Designing a minibinder for an Acer X8 domain

The starting design is an 89-residue minibinder that rests its second and third helices against an X8 domain-containing protein from Acer.

Target sequence: MLQRKWCIAKNGTSDDLLQSNVDYACANGADCGPIQVDQACYYPNTNFNHASFAMNSYFHTVGAVPANCDFNNSGRVVFFDPSYHDCIYPSS

Starting design: GKALKEVKKYVKKIFKKTKNPKKAKEVKELFERWLEQLKSIAGKLSKEELEEEIKEIIYFAFNAVGNEELSPSESKELARDMIEYVLYD

Predicted complex (target, then binder):
């Protein structure tokens, strides 16, 4: 069962944990340029949106295995492509 | 099919109240893309996995990206219609 997968935040994750996930991912290899102001993944301007992108970027940078989507039990591996409008989620 | 028609009808109802029709159209198109992606892989998932994927698609499309808050009953009705579509339509 090898299908394309992404890592996004679980719904209901606290804002504090989402922000921590952004900070960790961005410090550890995620490309966080796209979630900056006026960049393709900035809107909607929520911690959920920014964390989901950053967590996925991390996931595909360090290895797309379930352990790298855990983020203290706040990440979920999904099988739909979460890209929207100009915001393209990496998948390799 | 009948189930897809019900899903689309319900999505239209959700966005009927929005004051931003361009955003509503964009989110509706994303939702439909994700729905079709899910249908294409539904046979590879257990029913439990499919239900979780559906909940994430609904949340991501409407609550996260679309910034349209769905009530628990709205989400449940949409999910039921999506399950019917992806498994039986």
């Amino acid at each position: 069962m090898l299908q394309r997968k992404w890592c996004i935040a679980k719904n209901g994750t606290s804002d504090d944990l989402l922000q921590s996930n952004v900070d960790y991912a961005c410090a550890n290899g995620a490309d966080c340029g796209p979630i900056q102001v006026d960049q393709a993944c900035y809107y909607p301007n929520t911690n959920f949106n920014h964390a989901s992108f950053a967590m996925n970027s991390y996931f595909h940078t360090v290895g797309a295995v379930p352990a790298n989507c855990d983020f203290n039990n706040s990440g979920r591996v999904v099988f739909f492509d979460p890209s929207y409008h100009d915001c393209i989620y990496p998948s390799s | 099919g009948k189930a897809l028609k019900e899903v689309k009808k319900y999505v239209k109802k959700i966005f009927k109240k929005t004051k931003n029709p361009k955003k509503a159209k964009e989110v509706k198109e994303l939702f439909e893309r994700w729905l079709e992606q899910l249908k294409s892989i539904a046979g590879k998932l257990s029913k439990e996995e499919l239900e979780e994927e559906i909940k994430e698609i609904i949340y991501f499309a409407f609550n996260a990206v679309g910034n349209e808050e769905l009530s628990p009953s709205e989400s449940k009705e949409l999910a039921r219609d999506m399950i019917e579509y992806v498994l039986y339509d």

On helix 3, Glu52 and Glu56 form salt bridges with target Arg76, and Glu53 hydrogen-bonds to the backbone of target Phe79 and Phe80. Ile57, Tyr59 and Phe60 cover a largely hydrophobic patch that includes target Ile8, Phe48 and Phe80. Helix 2 follows the target loop from Phe80 to His85, where Arg33, Trp34 and Gln37 make hydrogen bonds to the backbone.

All structures and binding effects here are predicted by computation, not measured in a laboratory. Each round mutates the current lead, the best design so far, and is compared with it. Residues belong to the binder unless marked as the target's.

1. What do Glu56→Leu, Ile57→Lys and Tyr59→Leu do to the starting design? Result: Predicted binding is greatly reduced. No reliable bound structure emerges, so explanations are inferences. Leucine cannot keep the salt bridge to target Arg76, and lysine brings a charge to a position that lay against the ring of target Phe80.

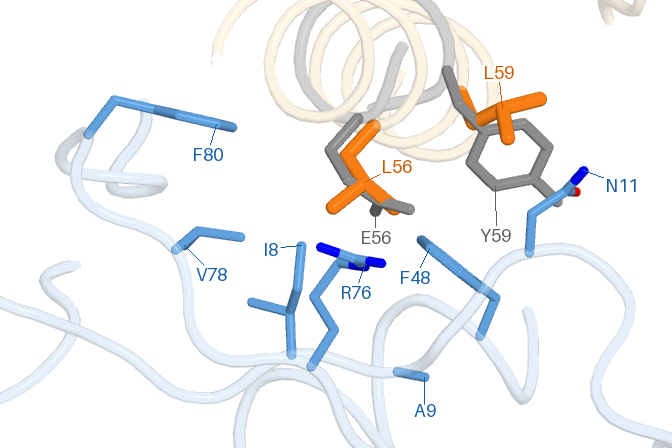
Glu56→Leu and Tyr59→Leu near target Asn11, Phe48 and Arg76, with old side chains gray, new ones orange and target residues blue. Dashes in these pictures mark polar contacts in a single prediction; only those that persist from model to model count as bonds in the text.

2. How do Leu30→Ala, Lys44→Tyr and Glu53→Arg fare? Result: The variant comes out behind in the prediction, and its placement is uncertain. Alanine may be too short to reach target Tyr84 as Leu30 does, while arginine probably cannot replace Glu53 as a hydrogen-bond acceptor for the target backbone.

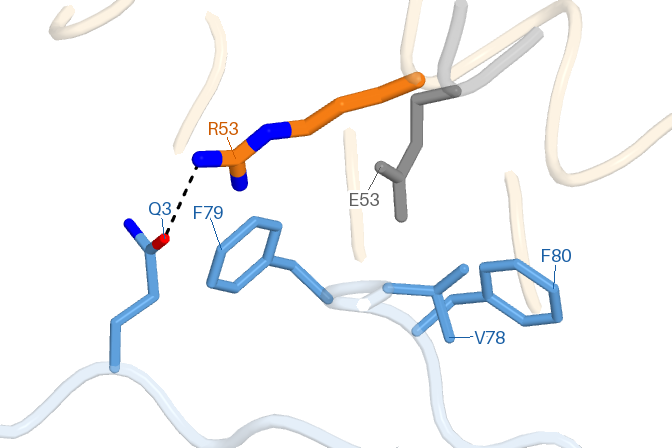
Glu53→Arg beside target Val78, Phe79 and Phe80.

3. What follows from Glu56→Arg with Tyr59→His? Result: The pair is strongly disfavored by the calculation. There is no dependable structure to inspect, but a positive charge replacing the acid beside target Arg76 would plausibly turn attraction into repulsion. The effect of histidine, where tyrosine met target Asn11 and Phe48, cannot be separated.

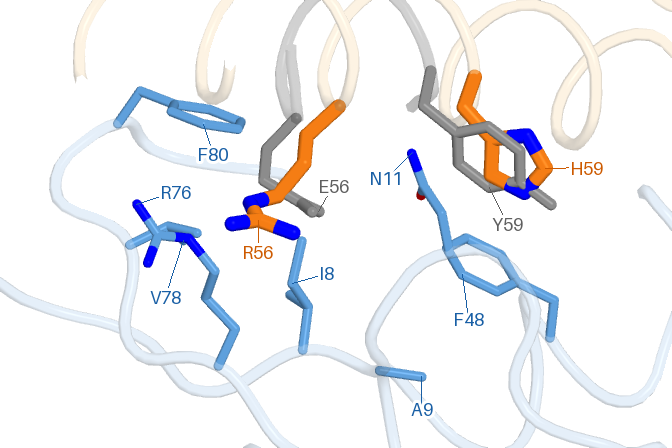
Glu56→Arg and Tyr59→His with target Asn11, Phe48 and Arg76.

4. What about Leu30→Phe, Gln37→Lys and Phe60→Tyr? Result: Predicted affinity falls, and the binding geometry is unresolved. Lysine may disturb the hydrogen bond from position 37 to the backbone of target Asp81, and tyrosine adds a polar hydroxyl to a ring surrounded by hydrophobic target side chains.

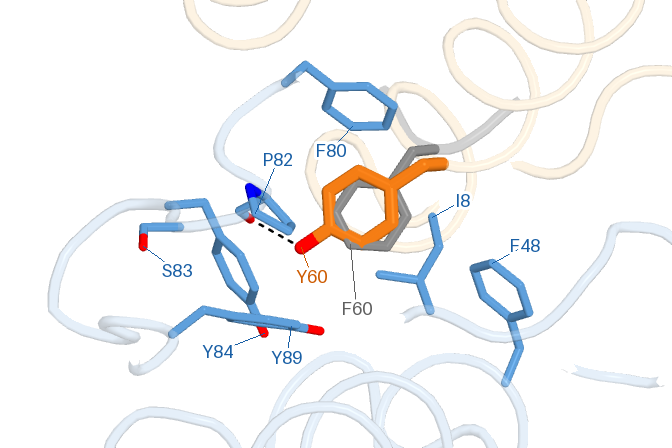
Phe60→Tyr among target Ile8, Phe48, Phe80 and Pro82.

5. How does the design respond to Leu30→Asp and Tyr59→Trp? Result: Predicted binding is reduced. Tryptophan keeps tyrosine's contacts with target Asn11 and Phe48, but Asp30 only grazes target Tyr84, and Val65 loses its hold on that ring too. Uncovering the ring may outweigh new contacts elsewhere, such as Leu45 against target Phe79.

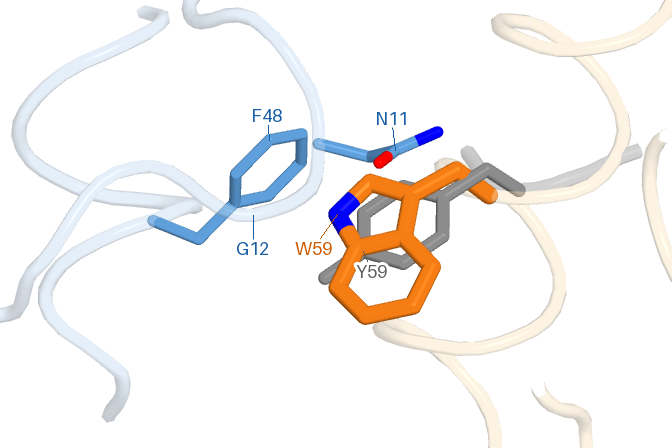
Tyr59→Trp beside target Asn11, Gly12 and Phe48.

6. What happens with Lys44→Glu, Glu53→Gln and Ile57→Ala? Result: Predicted binding is improved, and this becomes the current lead. Glu44 hydrogen-bonds to target Gln3, which lysine hardly reached. Gln53 bonds to the target backbone at Val77 and Phe79 instead of Phe79 and Phe80, as suits an amide that can both donate and accept. Ala57 still touches target Phe80, and its small size may let helix 2 settle closer, since Gln37 and Leu38 now meet that ring too.

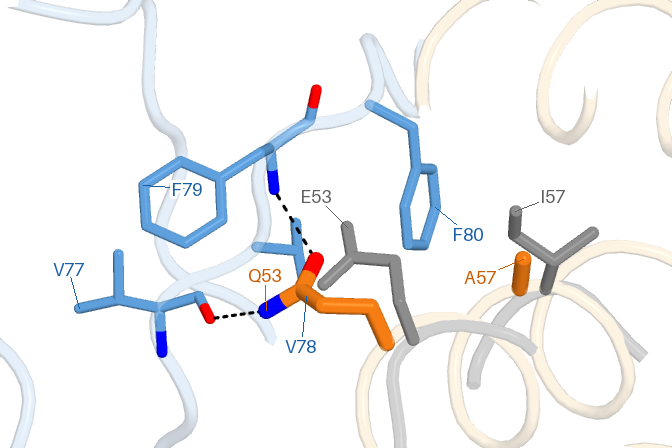
Glu53→Gln and Ile57→Ala along target Val77 to Phe80.

7. Where do Gln53→His and Phe60→Thr leave the new lead? Result: Predicted affinity falls sharply. Histidine preserves the backbone hydrogen bonds, but threonine only skims target Ile8 and Phe48, against which phenylalanine was well seated. Leu38 also leaves target Phe79. Lost hydrophobic contact may contribute in this setting, though neither mutation is tested alone.

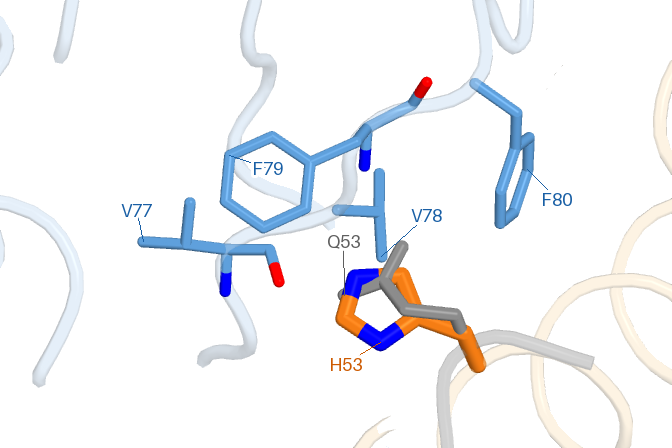
Gln53→His with target Val77, Val78 and Phe79.

8. What is the effect of Arg33→Ala, Glu49→Ile and Phe60→Tyr? Result: The set is predicted to be damaging. Positions 33 and 49 give up faint contacts with target Ser83 and Phe79, respectively. Tyr60 keeps most of the ring's packing and adds hydrogen bonds to target Tyr89 and the backbone of target Pro82, so the contacts do not readily explain the loss.

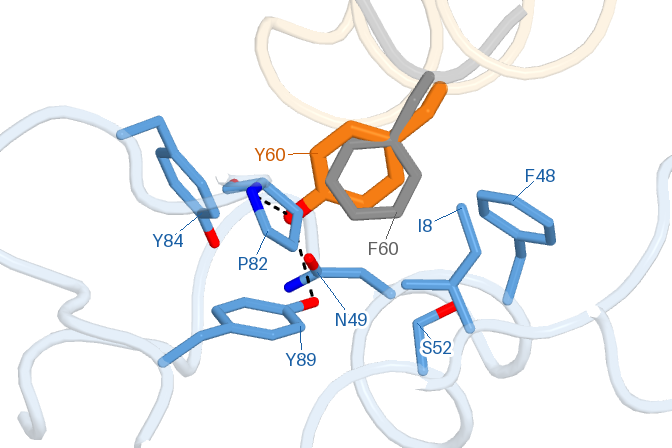
Phe60→Tyr near target Phe48, Pro82 and Tyr89.

9. How do Glu56→Arg, Tyr59→Phe and Val65→Pro compare with the lead? Result: They come out far behind in the prediction, with no trustworthy placement on the target. Arginine again removes an acidic partner of target Arg76. Proline, lacking a backbone NH, may also distort helix 3 where valine touched target His85.

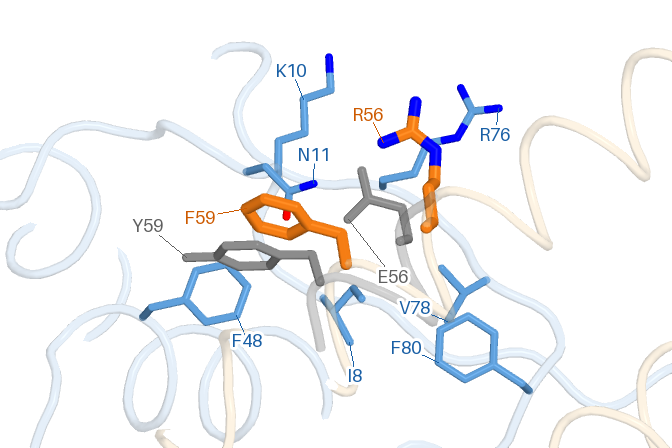
Glu56→Arg and Tyr59→Phe near target Asn11, Phe48 and Arg76.

10. What comes of Glu52→Gln, Gln53→Leu and Phe60→Ile? Result: The calculation strongly disfavors them and settles on no clear complex. Gln52 lacks the charge for a salt bridge to target Arg76, and the Leu53 side chain cannot hydrogen-bond to the target backbone. Either could matter, and the share of Ile60 is unknown.

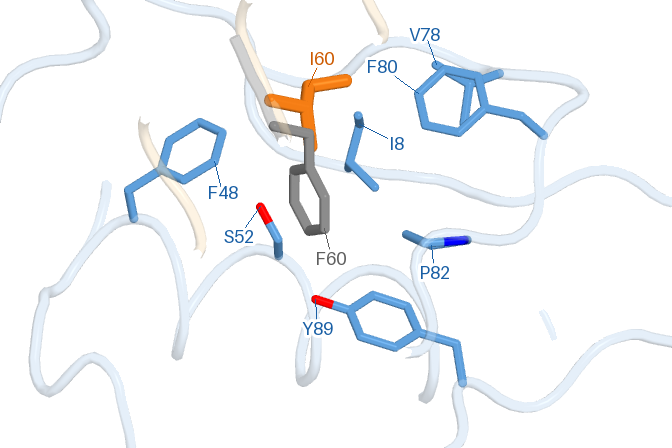
Phe60→Ile among target Ile8, Phe48, Phe80 and Pro82.

11. What if Gln37→Glu is paired with Phe60→Ile? Result: Predicted affinity rises, and both mutations are carried forward. Glu37 retains glutamine's contacts with target Phe80 and the backbone of target Asp81. Ile60 stays against target Ile8 and Phe48, trading target Ser52, Pro82 and Tyr89 for target Phe80. A branched hydrophobic side chain may fit this patch well, although the contacts offer no clear reason for the gain, and Glu44 loses its hydrogen bond. Isoleucine alone therefore seems unlikely to explain round 10.

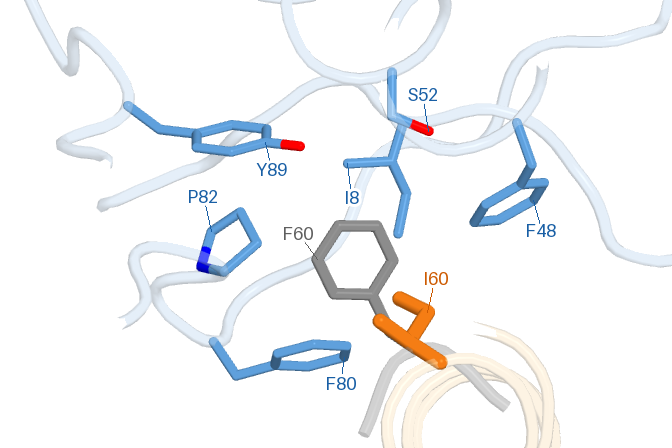
Phe60→Ile with target Ile8, Phe48, Ser52 and Phe80.

12. What do Trp34→Met, Glu56→Asp and Tyr59→His bring? Result: The combination is predicted to be advantageous and becomes the current lead. Met34 lies against target Phe80 and Pro82 as tryptophan did, without its backbone hydrogen bond. The shorter Asp56 keeps the salt bridge to target Arg76 and touches target Val78 and Phe80, while Glu52 loses its bridge. His59 retains tyrosine's contacts and adds a hydrogen bond to target Asn11. The fit may be closer overall, as Ile60 reaches target Pro82 and Ala64 meets target Tyr84.

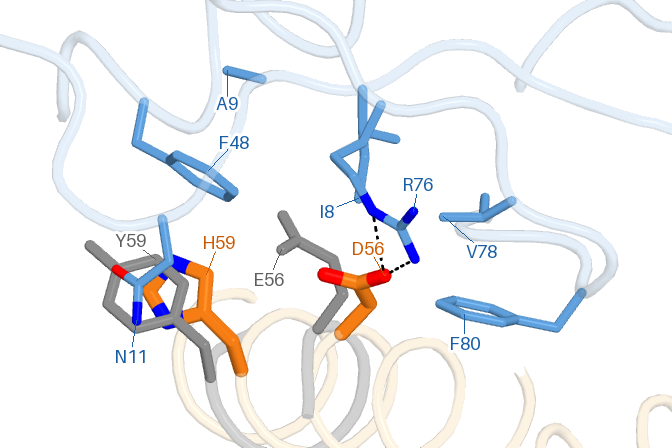
Glu56→Asp and Tyr59→His beside target Asn11, Phe48 and Arg76.

13. How do Met34→Phe, Ala57→Tyr and Asn63→Thr affect this lead? Result: Predicted binding drops steeply. Both new rings touch target Phe80, but position 34 loses target Pro82 and position 63 loses target Phe48. Glu37 also parts from the target loop, and Leu38 from target Phe79, suggesting that the added bulk displaces helix 2.

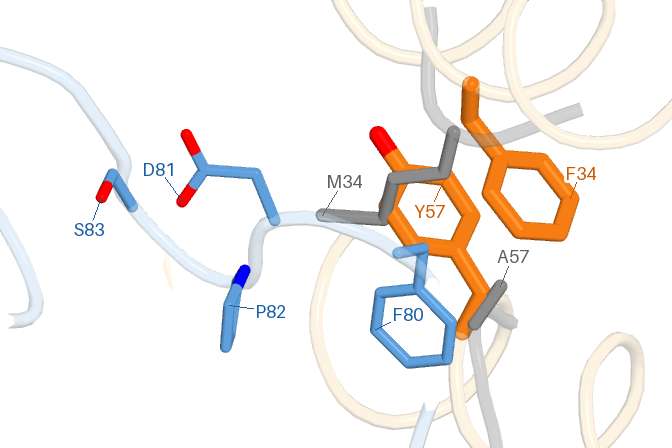
Met34→Phe and Ala57→Tyr around target Phe80, Asp81 and Pro82.

14. What happens on combining Leu45→Gln, Asp56→Arg and Ile60→Val? Result: The calculation disfavors the variant. Gln45 maintains contact with target Phe79, but Arg56 replaces the salt bridge with a like charge near target Arg76. The smaller Val60 no longer covers target Ile8 and Phe48. Repulsion and looser packing are both plausible costs.

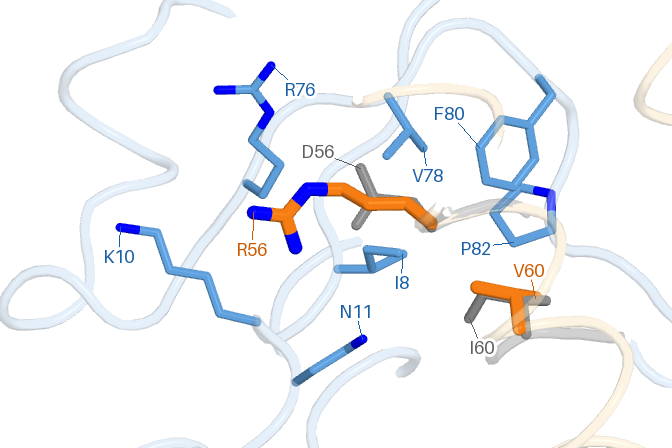
Asp56→Arg and Ile60→Val with target Ile8, Arg76, Phe80 and Pro82.

15. How does a design with Glu26→Met, Leu38→Phe and Asp56→Asn fare? Result: It comes out far behind in the prediction. Met26 gains firmer contact with target His85, but Phe38 loses leucine's contact with target Phe79. Asn56, similar in size to aspartate, hydrogen-bonds to target Arg76, yet a neutral amide may be a poor substitute for a charged partner.

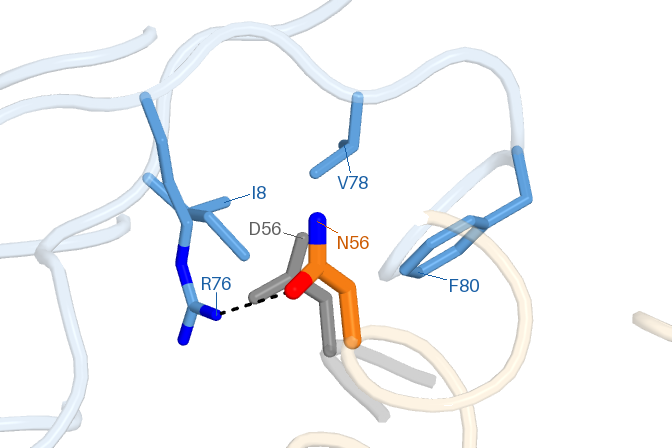
Asp56→Asn next to target Arg76, Val78 and Phe80.

16. What about Glu37→Arg, Ala57→Trp and Ala64→Ile? Result: These are predicted to be severely damaging. Position 37 shifts its backbone hydrogen bond from target Asp81 to target Phe79. Trp57 and Ile64 keep the alanines' partners, but Arg33, Met34 and Leu38 each lose a contact along the target loop. As in round 13, a large residue at 57 may crowd helix 2.

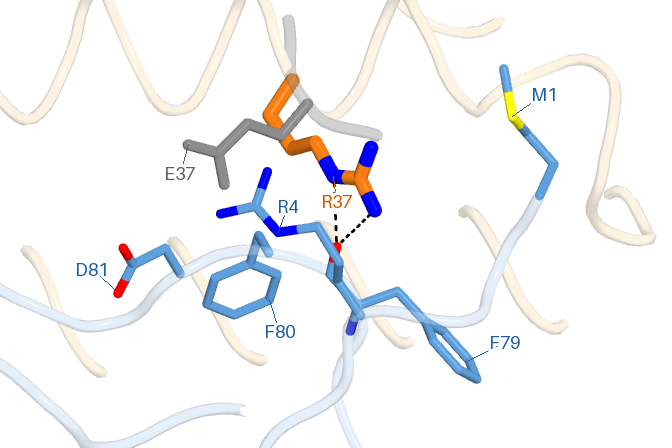
Glu37→Arg near target Phe79, Phe80 and Asp81.

17. What follows from Glu49→Tyr, Gln53→Ile and Asp56→Gln? Result: Predicted binding is much reduced, and the bound arrangement is uncertain. Glu49 had no lasting contact to lose. Likelier causes are isoleucine's inability to make glutamine's hydrogen bonds to the target backbone and the missing negative charge opposite target Arg76.

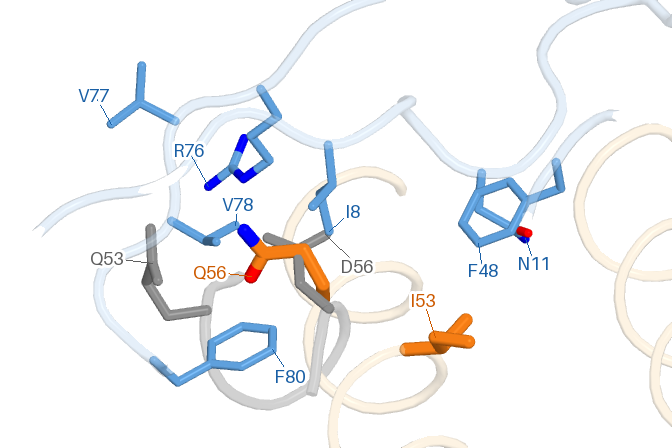
Asp56→Gln and Gln53→Ile beside target Arg76, Val77 and Val78.

18. What is the effect of Glu26→Asp, Leu45→Trp and Asp56→Glu? Result: Predicted affinity falls. Position 26 still only brushes target His85, and tryptophan takes over leucine's contact with target Phe79. Glu56 keeps the salt bridge to target Arg76, and Glu52 regains its own. These contacts leave the decline unexplained.

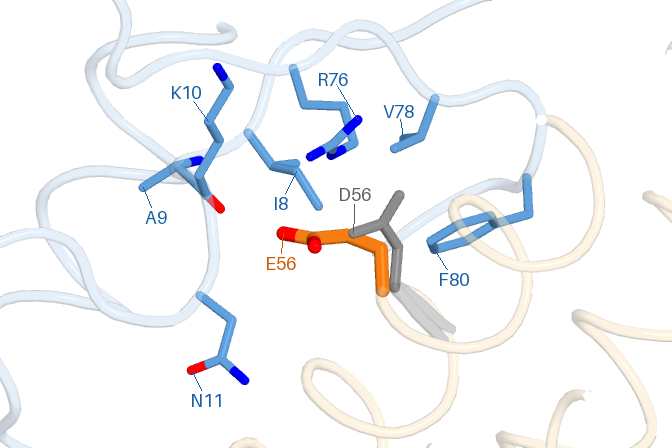
Asp56→Glu with target Ile8, Arg76, Val78 and Phe80.

19. How does the lead respond to Gln53→Glu and Ile60→Thr? Result: Predicted binding is essentially unchanged, and the current lead stays. Glu53 keeps the backbone hydrogen bond to target Phe79 but not target Val77. Thr60 holds target Phe80 and Pro82 while giving up target Ile8 and Phe48, and Glu37 nears the like charge of target Asp81. The contacts do not show why this is tolerated, but the outcome cautions against blaming threonine alone for round 7.

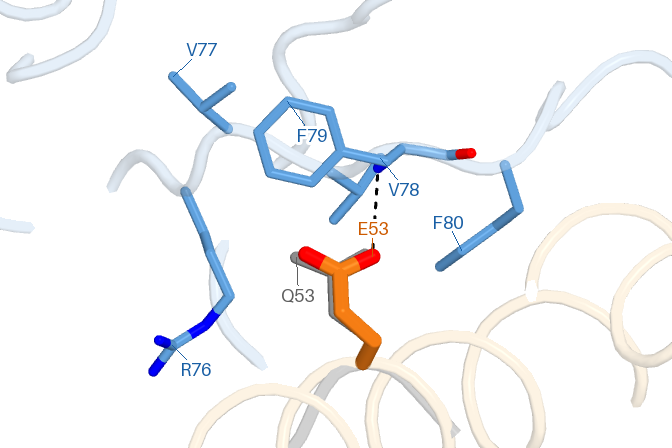
Gln53→Glu along target Val77, Val78 and Phe79.

The best design overall is the lead from round 12, which comes out far ahead of the start in the prediction. It carries Trp34→Met, Gln37→Glu, Lys44→Glu, Glu53→Gln, Glu56→Asp, Ile57→Ala, Tyr59→His and Phe60→Ile.

Final design: GKALKEVKKYVKKIFKKTKNPKKAKEVKELFERMLEELKSIAGELSKEELEEQIKDAIHIAFNAVGNEELSPSESKELARDMIEYVLYD

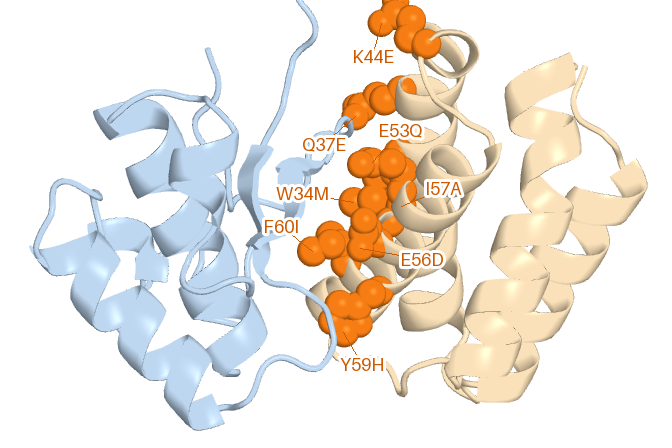
The whole final complex, with the target pale blue, the binder pale orange and side chains that differ from the start as orange spheres.

What does this target want from a binder? Every round changes several residues, so preferences at single positions are inferred. On helix 3, the predictions favor an acid at 56 facing target Arg76, with aspartate in the best design. Every variant with a neutral or positive residue there comes out behind. At 53 they favor glutamine, which hydrogen-bonds to the backbone of target Val77 and Phe79, and they tolerate glutamate. Histidine at 59 offers both a hydrogen bond to target Asn11 and a ring against target Phe48.

The predictions also favor a close, uncrowded fit around target Phe79 and Phe80. A small Ala57 leaves room for Met34, Glu37 and Leu38, while Ile41 and Leu45 add hydrophobic cover for target Phe79. Isoleucine at 60 spans target Ile8, Phe48, Phe80 and Pro82, so an aromatic ring is not required there. Arg33 and Glu37 supply hydrogen bonds to the target loop's backbone, and the nonpolar Leu30 and Ala64 rest against target Tyr84.

The calculations argue against removing the negative charge at 56, placing a hydrophobic residue, histidine or arginine at 53, putting lysine or a large aromatic at 57, and using tyrosine at 60.